Mutating a nanobody against a HAD domain-containing protein

The target was a HAD domain-containing protein from Polynucleobacter, of which the sequence below may be a single domain. The site lay across short helical stretches and the loops beside them. The binder was a 124-residue nanobody, numbered sequentially along its chain rather than by an antibody scheme.

Target sequence: MASQPSKKLLFLDFDGVLHPTSAHGQGLLSKAPLLEAITDEDCRIILSTSWRFQYSLEELCAKLPEKVSIKVIGMTGAPYIGKHSRYYEIISYVSQLDCKPVQWRALDDAYWEFPVGCPELIRCNPNTGITEREISLLNGWLGTSSQVPAL

Starting nanobody: QVKLEESGGGLVQAGGSLRLSCAASERLSDRSIMAWFRQAPGAEREFVAVIGWRTGNTYYADSVKGRFTISRDNAKVTVYLQMNNLKREDTAVYFCAVLPFSSRFGAYSDFDYWGQGTQVTVSS

Predicted structure:
């Protein structure tokens, strides 16, 4: 019976997450430095933002604090049209990974784009963006075993 | 209010090519996203391609990847869809749409503005 280390991925939205939806100009991405408090050096970030249609991955990484951007390994691809669209964009990315099994969480304010009660969703308040609350939830998850239980 | 006008549809033999155009009635913000959708008779509207207005970043549905190319001309406020190696399954009404930057890409209702559509018919 072999266990395999699972990869822990954070799917990261921008609007309503890294800034309130009301933010403009210099307020954009104002909450991104909070992500520097992620404690797991092996956690990797996938950008799951509509900004991917307007900016390259390199440009998006350049907008993030350096300690955050070094964790970014990609972004979600083609948009999914239909119910639970953000969830299926994430699932499509995960399904194409060579290294399985994968654990993941999403930081996202658009709870209606995920199945009701989706355990992987860390639901953000679009009026504030992320706070220390979401970082604590994320770090709590990251502190769990990375091993897939043997059956 | 942005109006979108598609053109370039028509009848084409399988294996042939068409180029669709979609002109916007007024300047688009740098954060705009333009997309092509299509709807075959009796089917749901489906995503074809999307382009970011400022950067030109593109994404395609798997069914058209490698055959279709979306592009834009910022000066003419126009997006194009070059369709090559057309198949009978590509027969549909093709719609152009604009999505504001901050909106979710999740439902057709997320798009602010739609064209009237242009018919593409691929014959044997």

All structures and outcomes here were computed, and no affinity was measured.

At the outset, the nanobody's CDR1 and CDR2 loops met target residues Arg52 to Tyr55. CDR2 also joined the framework in covering the target loop from Gly77 to Ile81, while CDR3 touched both patches and reached Glu113. Each candidate was made from, and compared with, the best design so far, called the working design. Mutations always refer to the nanobody.

The first candidate was Tyr108His, in CDR3, where the tyrosine rested against target Ile81. According to the prediction, the mutation made the binder no better or worse at holding the target. The smaller, more polar histidine found no lasting contact, which suggested that the tyrosine's packing had contributed little. The starting sequence remained the working design.

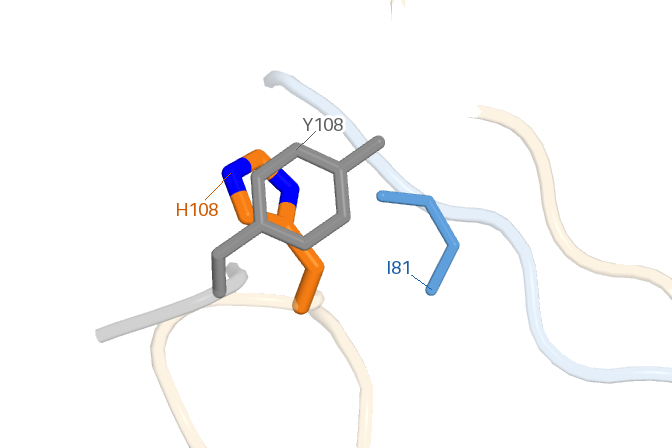
Tyr108His beside target Ile81, with the old side chain in gray, the new one in orange and target residues in blue. Each close-up shows one of several predicted models, with close polar atoms joined by dashes; the text counts only contacts that most of the models share.

Ile33Val shortened a CDR1 side chain that lay against target Phe53. This variant was likely to bind about as well as the working design, and it was not kept. Valine still reached Phe53 and also touched Gln54, so either branched hydrophobic residue seemed to serve.

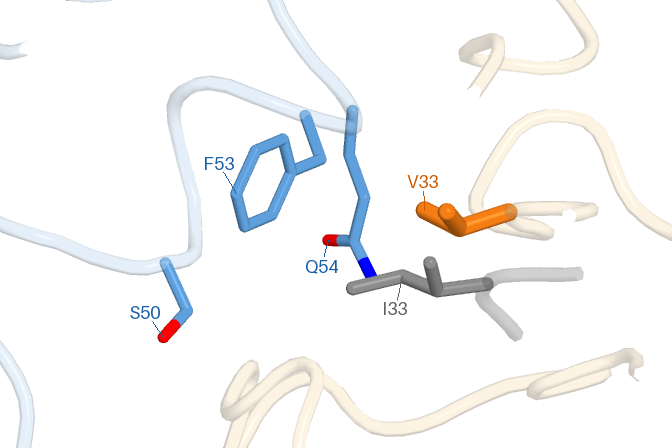
Ile33Val with target Ser50, Phe53 and Gln54.

Tyr59Phe removed a hydroxyl group in CDR2. The tyrosine had hydrogen-bonded to the backbone of target Arg52 and packed against Arg52, Phe53, Gly77 and Ala78. With this mutation the model showed tighter binding, and the candidate became the working design. Phenylalanine gave up the hydrogen bond but kept all of that packing. A hydroxyl must shed water to enter an interface, and this one's bond may not have repaid the cost.

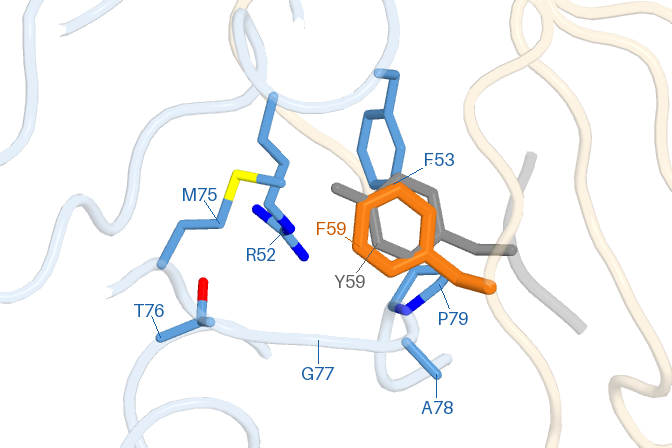
Tyr59Phe among target Arg52, Phe53 and Met75 to Pro79.

Ser103Pro altered a CDR3 residue that, in the working design, touched target Asp15 and made backbone hydrogen bonds to Ser50 and Arg86. No change in binding was predicted, and serine stayed. Proline, which restricts the backbone and has no amide hydrogen, kept the Asp15 contact and the Ser50 bond but lost the bond to Arg86. That bond appeared dispensable.

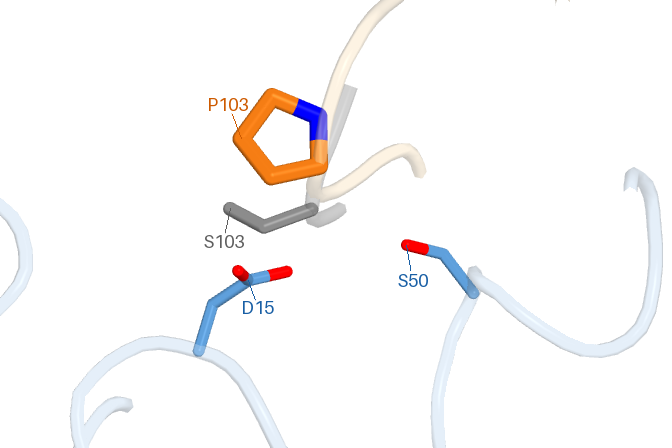
Ser103Pro with target Asp15 and Ser50.

Phe105Leu replaced a CDR3 ring that sat against target Phe53 and Pro79. The calculation suggested unchanged binding, and the mutation was set aside. Leucine only grazed target Asp15, and the nanobody shifted so that its Tyr108 met Phe53. A neighboring ring may thus have compensated for the missing one.

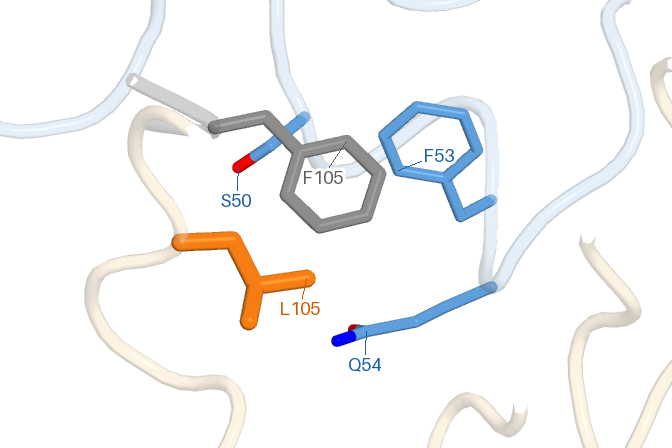
Phe105Leu near target Ser50, Phe53 and Gln54, with the old binder laid onto the new pose.

The next candidate was Arg31Lys + Phe59Val + Ser103Asp. In CDR1, Arg31 had a backbone hydrogen bond to target Gln54. Phe59 covered the target patch from Arg52 to Ala78, and Ser103 lay against target Asp15 while bonding to Ser50 and Arg86. According to the prediction, the combination made the binder worse at holding the target, and it was dropped.

Lysine preserved the backbone bond, but valine reached only Phe53 and Ala78, and the new aspartate stood close to the equally negative Asp15. The pose moved, and nanobody Arg104 lost a salt bridge to target Asp13. Reduced packing and charge repulsion were both plausible causes, but the candidate could not separate them.

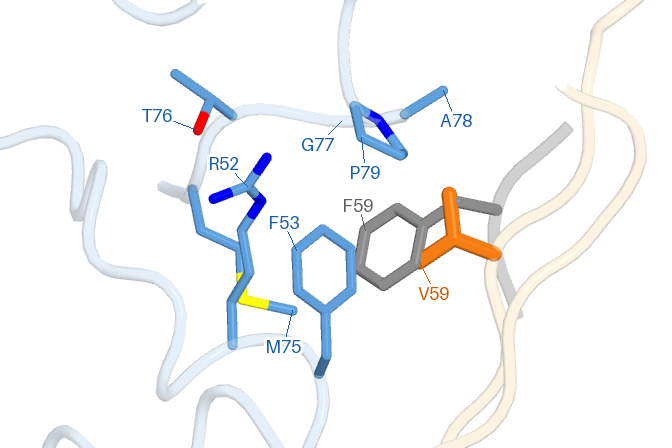
Phe59Val, one of this candidate's mutations, among target Arg52, Phe53 and Met75 to Pro79.

Asn57Thr changed a CDR2 residue that hydrogen-bonded to the backbone of target Arg52 and Tyr55. The variant was expected to bind about as avidly as the working design, so asparagine was retained. Threonine made neither bond and merely brushed Arg52 and Ser56. Either the bonds mattered little, or new contacts offset them, such as a backbone bond from nanobody Ser102 to target Gln54.

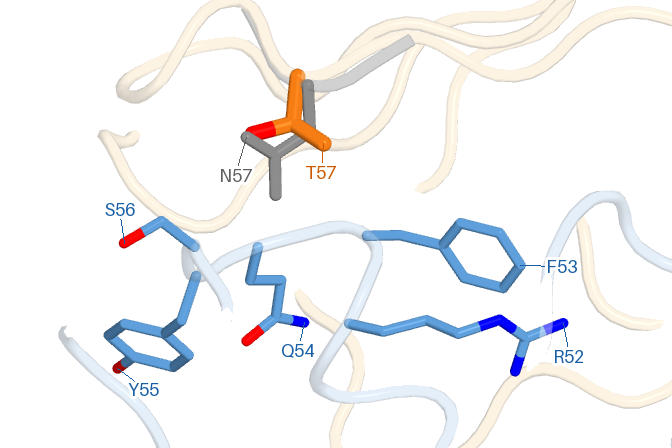
Asn57Thr beside target Arg52 to Ser56.

Asn57Phe put an aromatic ring in place of the same asparagine and its bonds to the target backbone. Here the model showed looser binding, and the mutation was discarded. The ring lay along target Phe53 to Ser56, while nanobody Arg54 lost its hydrogen bond to the backbone of target Gln54. Since threonine had given up the asparagine's bonds without penalty, the likelier problem was a bulky nonpolar group against a polar stretch of backbone.

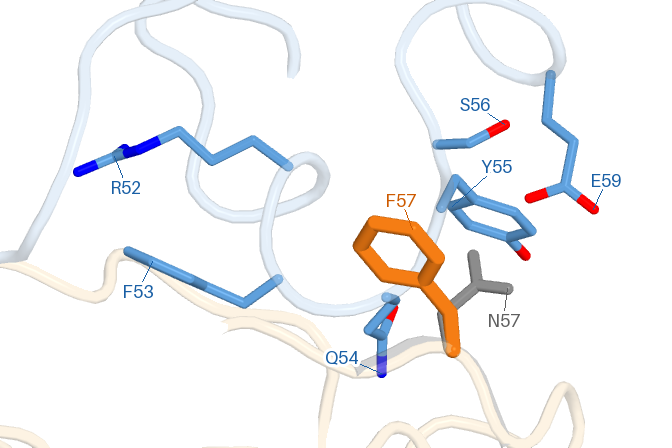
Asn57Phe with target Arg52 to Ser56 and Glu59, the old binder laid onto the new pose.

Ser32Gly removed a CDR1 side chain that made only glancing contact with target Gln54. The predicted binding did not change, and serine was kept. Glycine had no steady contact, and although a few CDR3 contacts also lapsed, the position appeared peripheral.

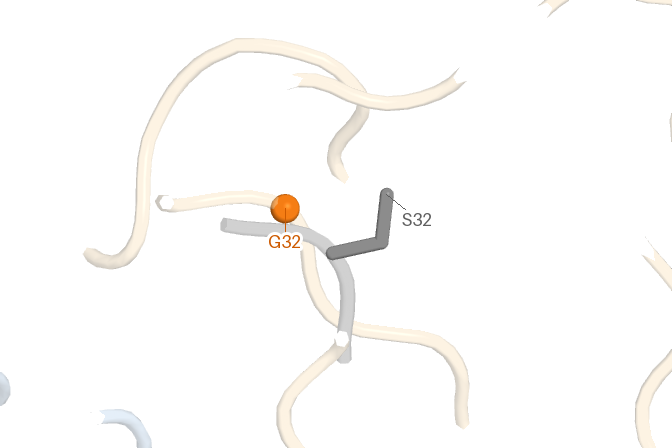
Ser32Gly, with no target residue close enough to be drawn.

Phe105Tyr added a hydroxyl to the CDR3 ring that rested on target Phe53 and Pro79. The calculation suggested better binding, and this became the working design, now carrying Tyr59Phe + Phe105Tyr. Tyrosine kept both contacts, extended its packing to target Ser50 and Glu89, and hydrogen-bonded to Arg52 and Glu89. The gain probably came from those polar partners. The same group that was better removed at position 59 seemed useful here, so its value depended on its surroundings.

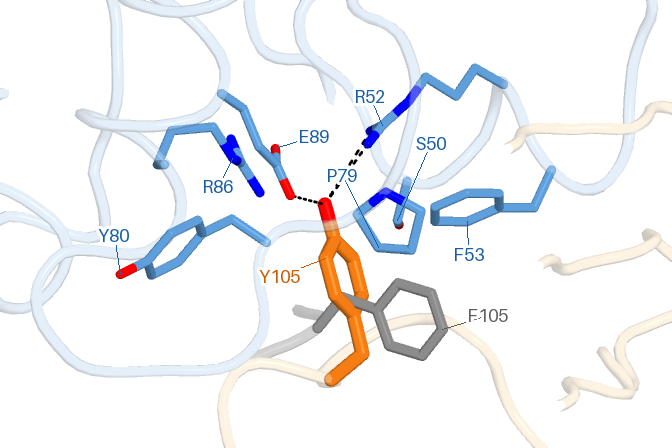
Phe105Tyr among target Ser50, Arg52, Phe53, Pro79, Arg86 and Glu89.

Tyr105Asp then exchanged that tyrosine, with its packing and its bonds to target Arg52 and Glu89, for a short acid. According to the prediction, the binder became worse at holding the target, so tyrosine stayed. The aspartate lost those contacts and sat near target Asp13 and Asp15. Leucine had been tolerated in place of phenylalanine, which suggested that repulsion between like charges added to the cost of losing the tyrosine.

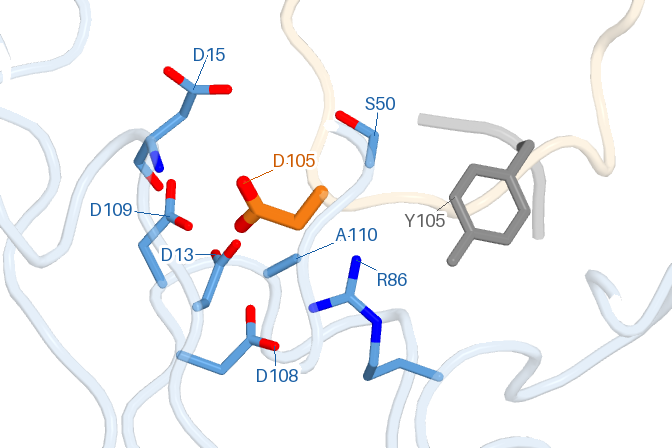
Tyr105Asp near target Asp13, Asp15, Ser50 and Arg86, with the old binder laid onto the new pose.

Arg31Asn changed a CDR1 residue that by now scarcely touched target Gln54. This variant was likely to bind about as well as the working design and was not adopted. Asparagine made a backbone hydrogen bond to Gln54, as arginine and lysine had earlier. Such a bond needs no particular side chain, which may explain the tolerance.

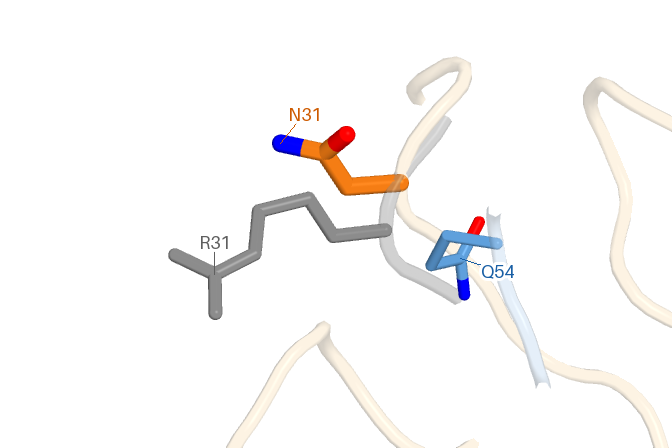
Arg31Asn with target Gln54.

Another candidate combined Asn57Thr + Tyr108His + Ser109Asp. Asn57 bonded to the backbone of target Arg52 and Tyr55, Tyr108 lay against target Ile81, and Ser109 in CDR3 had no regular partner. With these mutations the model showed far looser binding, and none was carried forward.

Threonine and histidine touched the target only lightly, and aspartate made no steady contact. The pose shifted, and nanobody Tyr105 left target Phe53, Pro79 and its bond to Glu89 for Trp112. The first two mutations had each been neutral alone, but in earlier backgrounds, and Ser109Asp was never tested alone. The loss could not be assigned to any one of them.

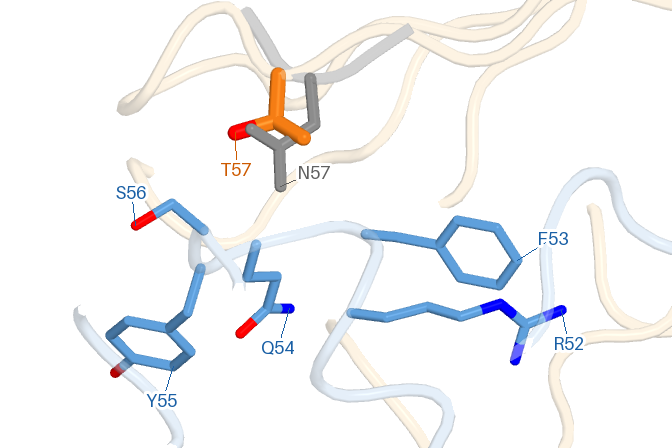
Asn57Thr, one of this candidate's mutations, beside target Arg52 to Ser56.

Phe59Leu + Ser102Gly + Gly106Phe altered CDR2 and CDR3 together. Phe59 spanned target Arg52, Phe53, Met75, Gly77 and Ala78. Ser102 had no steady contact, and Gly106 shared a backbone-to-backbone hydrogen bond with target Gly82. A large decrease in binding was predicted, and the working design stood.

Leucine retained only Arg52 and Phe53, and Gly102 had no partner. Phe106 lost the backbone bond and lay on target Phe53, Pro79 and Ile81. In the shifted pose, nanobody Tyr105 lost Phe53 and Pro79, and nanobody Arg54 lost a salt bridge to target Glu59. The new ring may have crowded out the tyrosine, although poorer coverage at position 59 or a more flexible CDR3 could also have contributed.

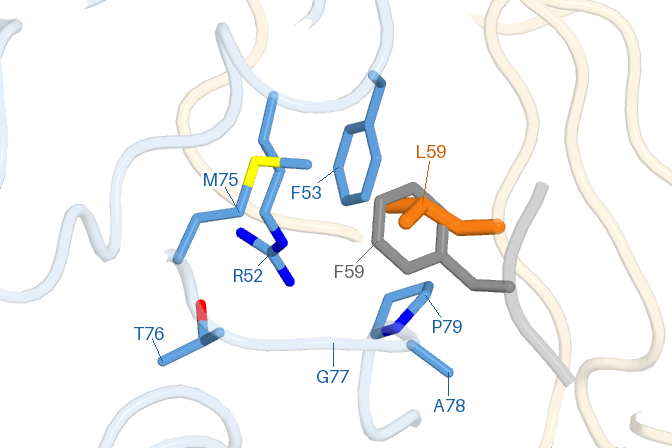
Phe59Leu, one of this candidate's mutations, among target Arg52, Phe53 and Met75 to Pro79.

Ser102Val + Ala107Pro + Tyr108His lay entirely within CDR3. Ser102 was without a regular partner, Ala107 grazed target Ile81, and Tyr108 packed against that same isoleucine. The calculation suggested better binding, and all three mutations entered the working design.

Valine lightly touched target Ser50 and Phe53, while proline settled on Phe53 and Pro79. Histidine made a backbone-to-backbone bond with target Gly82, packed against Ser85, and hydrogen-bonded to Ser85 and Glu113. Nanobody Tyr105 again left Phe53, Pro79 and Glu89, but proline now covered the first two. Histidine had made no such bonds in either earlier appearance, so its new neighbors may have shaped the loop to present it. The credit belonged to the set as a whole.

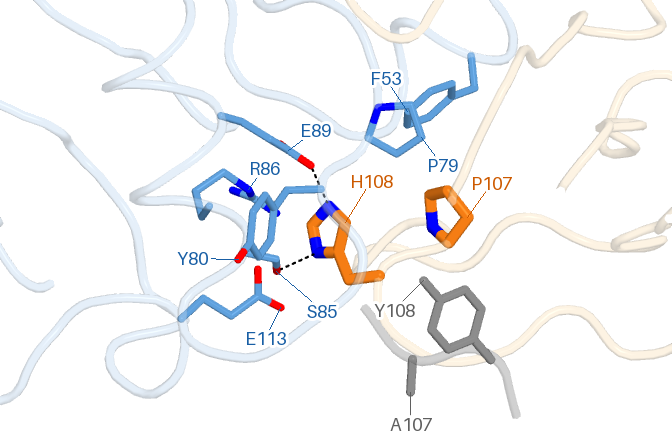
Tyr108His and Ala107Pro with target Phe53, Pro79, Ser85 and Glu113, the old binder laid onto the new pose.

The best design overall therefore carried Tyr59Phe + Ser102Val + Phe105Tyr + Ala107Pro + Tyr108His. It was predicted to bind far better than the starting nanobody, and its interface was modelled with confidence.

Final nanobody: QVKLEESGGGLVQAGGSLRLSCAASERLSDRSIMAWFRQAPGAEREFVAVIGWRTGNTFYADSVKGRFTISRDNAKVTVYLQMNNLKREDTAVYFCAVLPFVSRYGPHSDFDYWGQGTQVTVSS

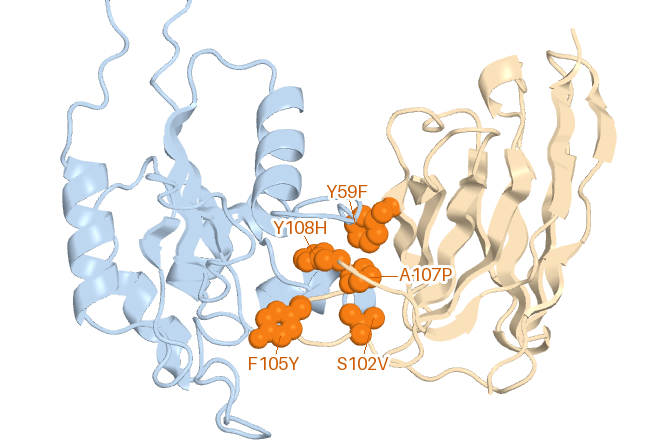
The whole final complex, with the target in pale blue, the binder in pale orange and the side chains that differ from the start as orange spheres.

The predictions favored nonpolar cover over target Phe53 and the loop from Met75 to Ile81. At nanobody position 59, phenylalanine did better than tyrosine. Pro107 covered target Phe53 and Pro79, supported along the loop by nanobody Phe37, Phe47 and Val50, although those three were never varied.

Around this core, the predictions favored polar groups with partners in reach. His108, in the company of Val102 and Pro107, engaged target Gly82, Ser85 and Glu113. Position 105 did best with tyrosine, which first bonded to target Arg52 and Glu89 and finally rested on Ala110 and Trp112. Position 57 suited a small polar residue beside the target backbone. Nanobody Arg54, also never varied, paired with target Glu59, while positions 31 to 33 tolerated the modest changes tried.

The predictions argued against a bulky ring at position 57 and against an acid at position 105, near target Asp13 and Asp15. An acid at 103, a smaller aliphatic residue at 59 and a large side chain at 106 also called for caution, though each appeared only alongside other mutations.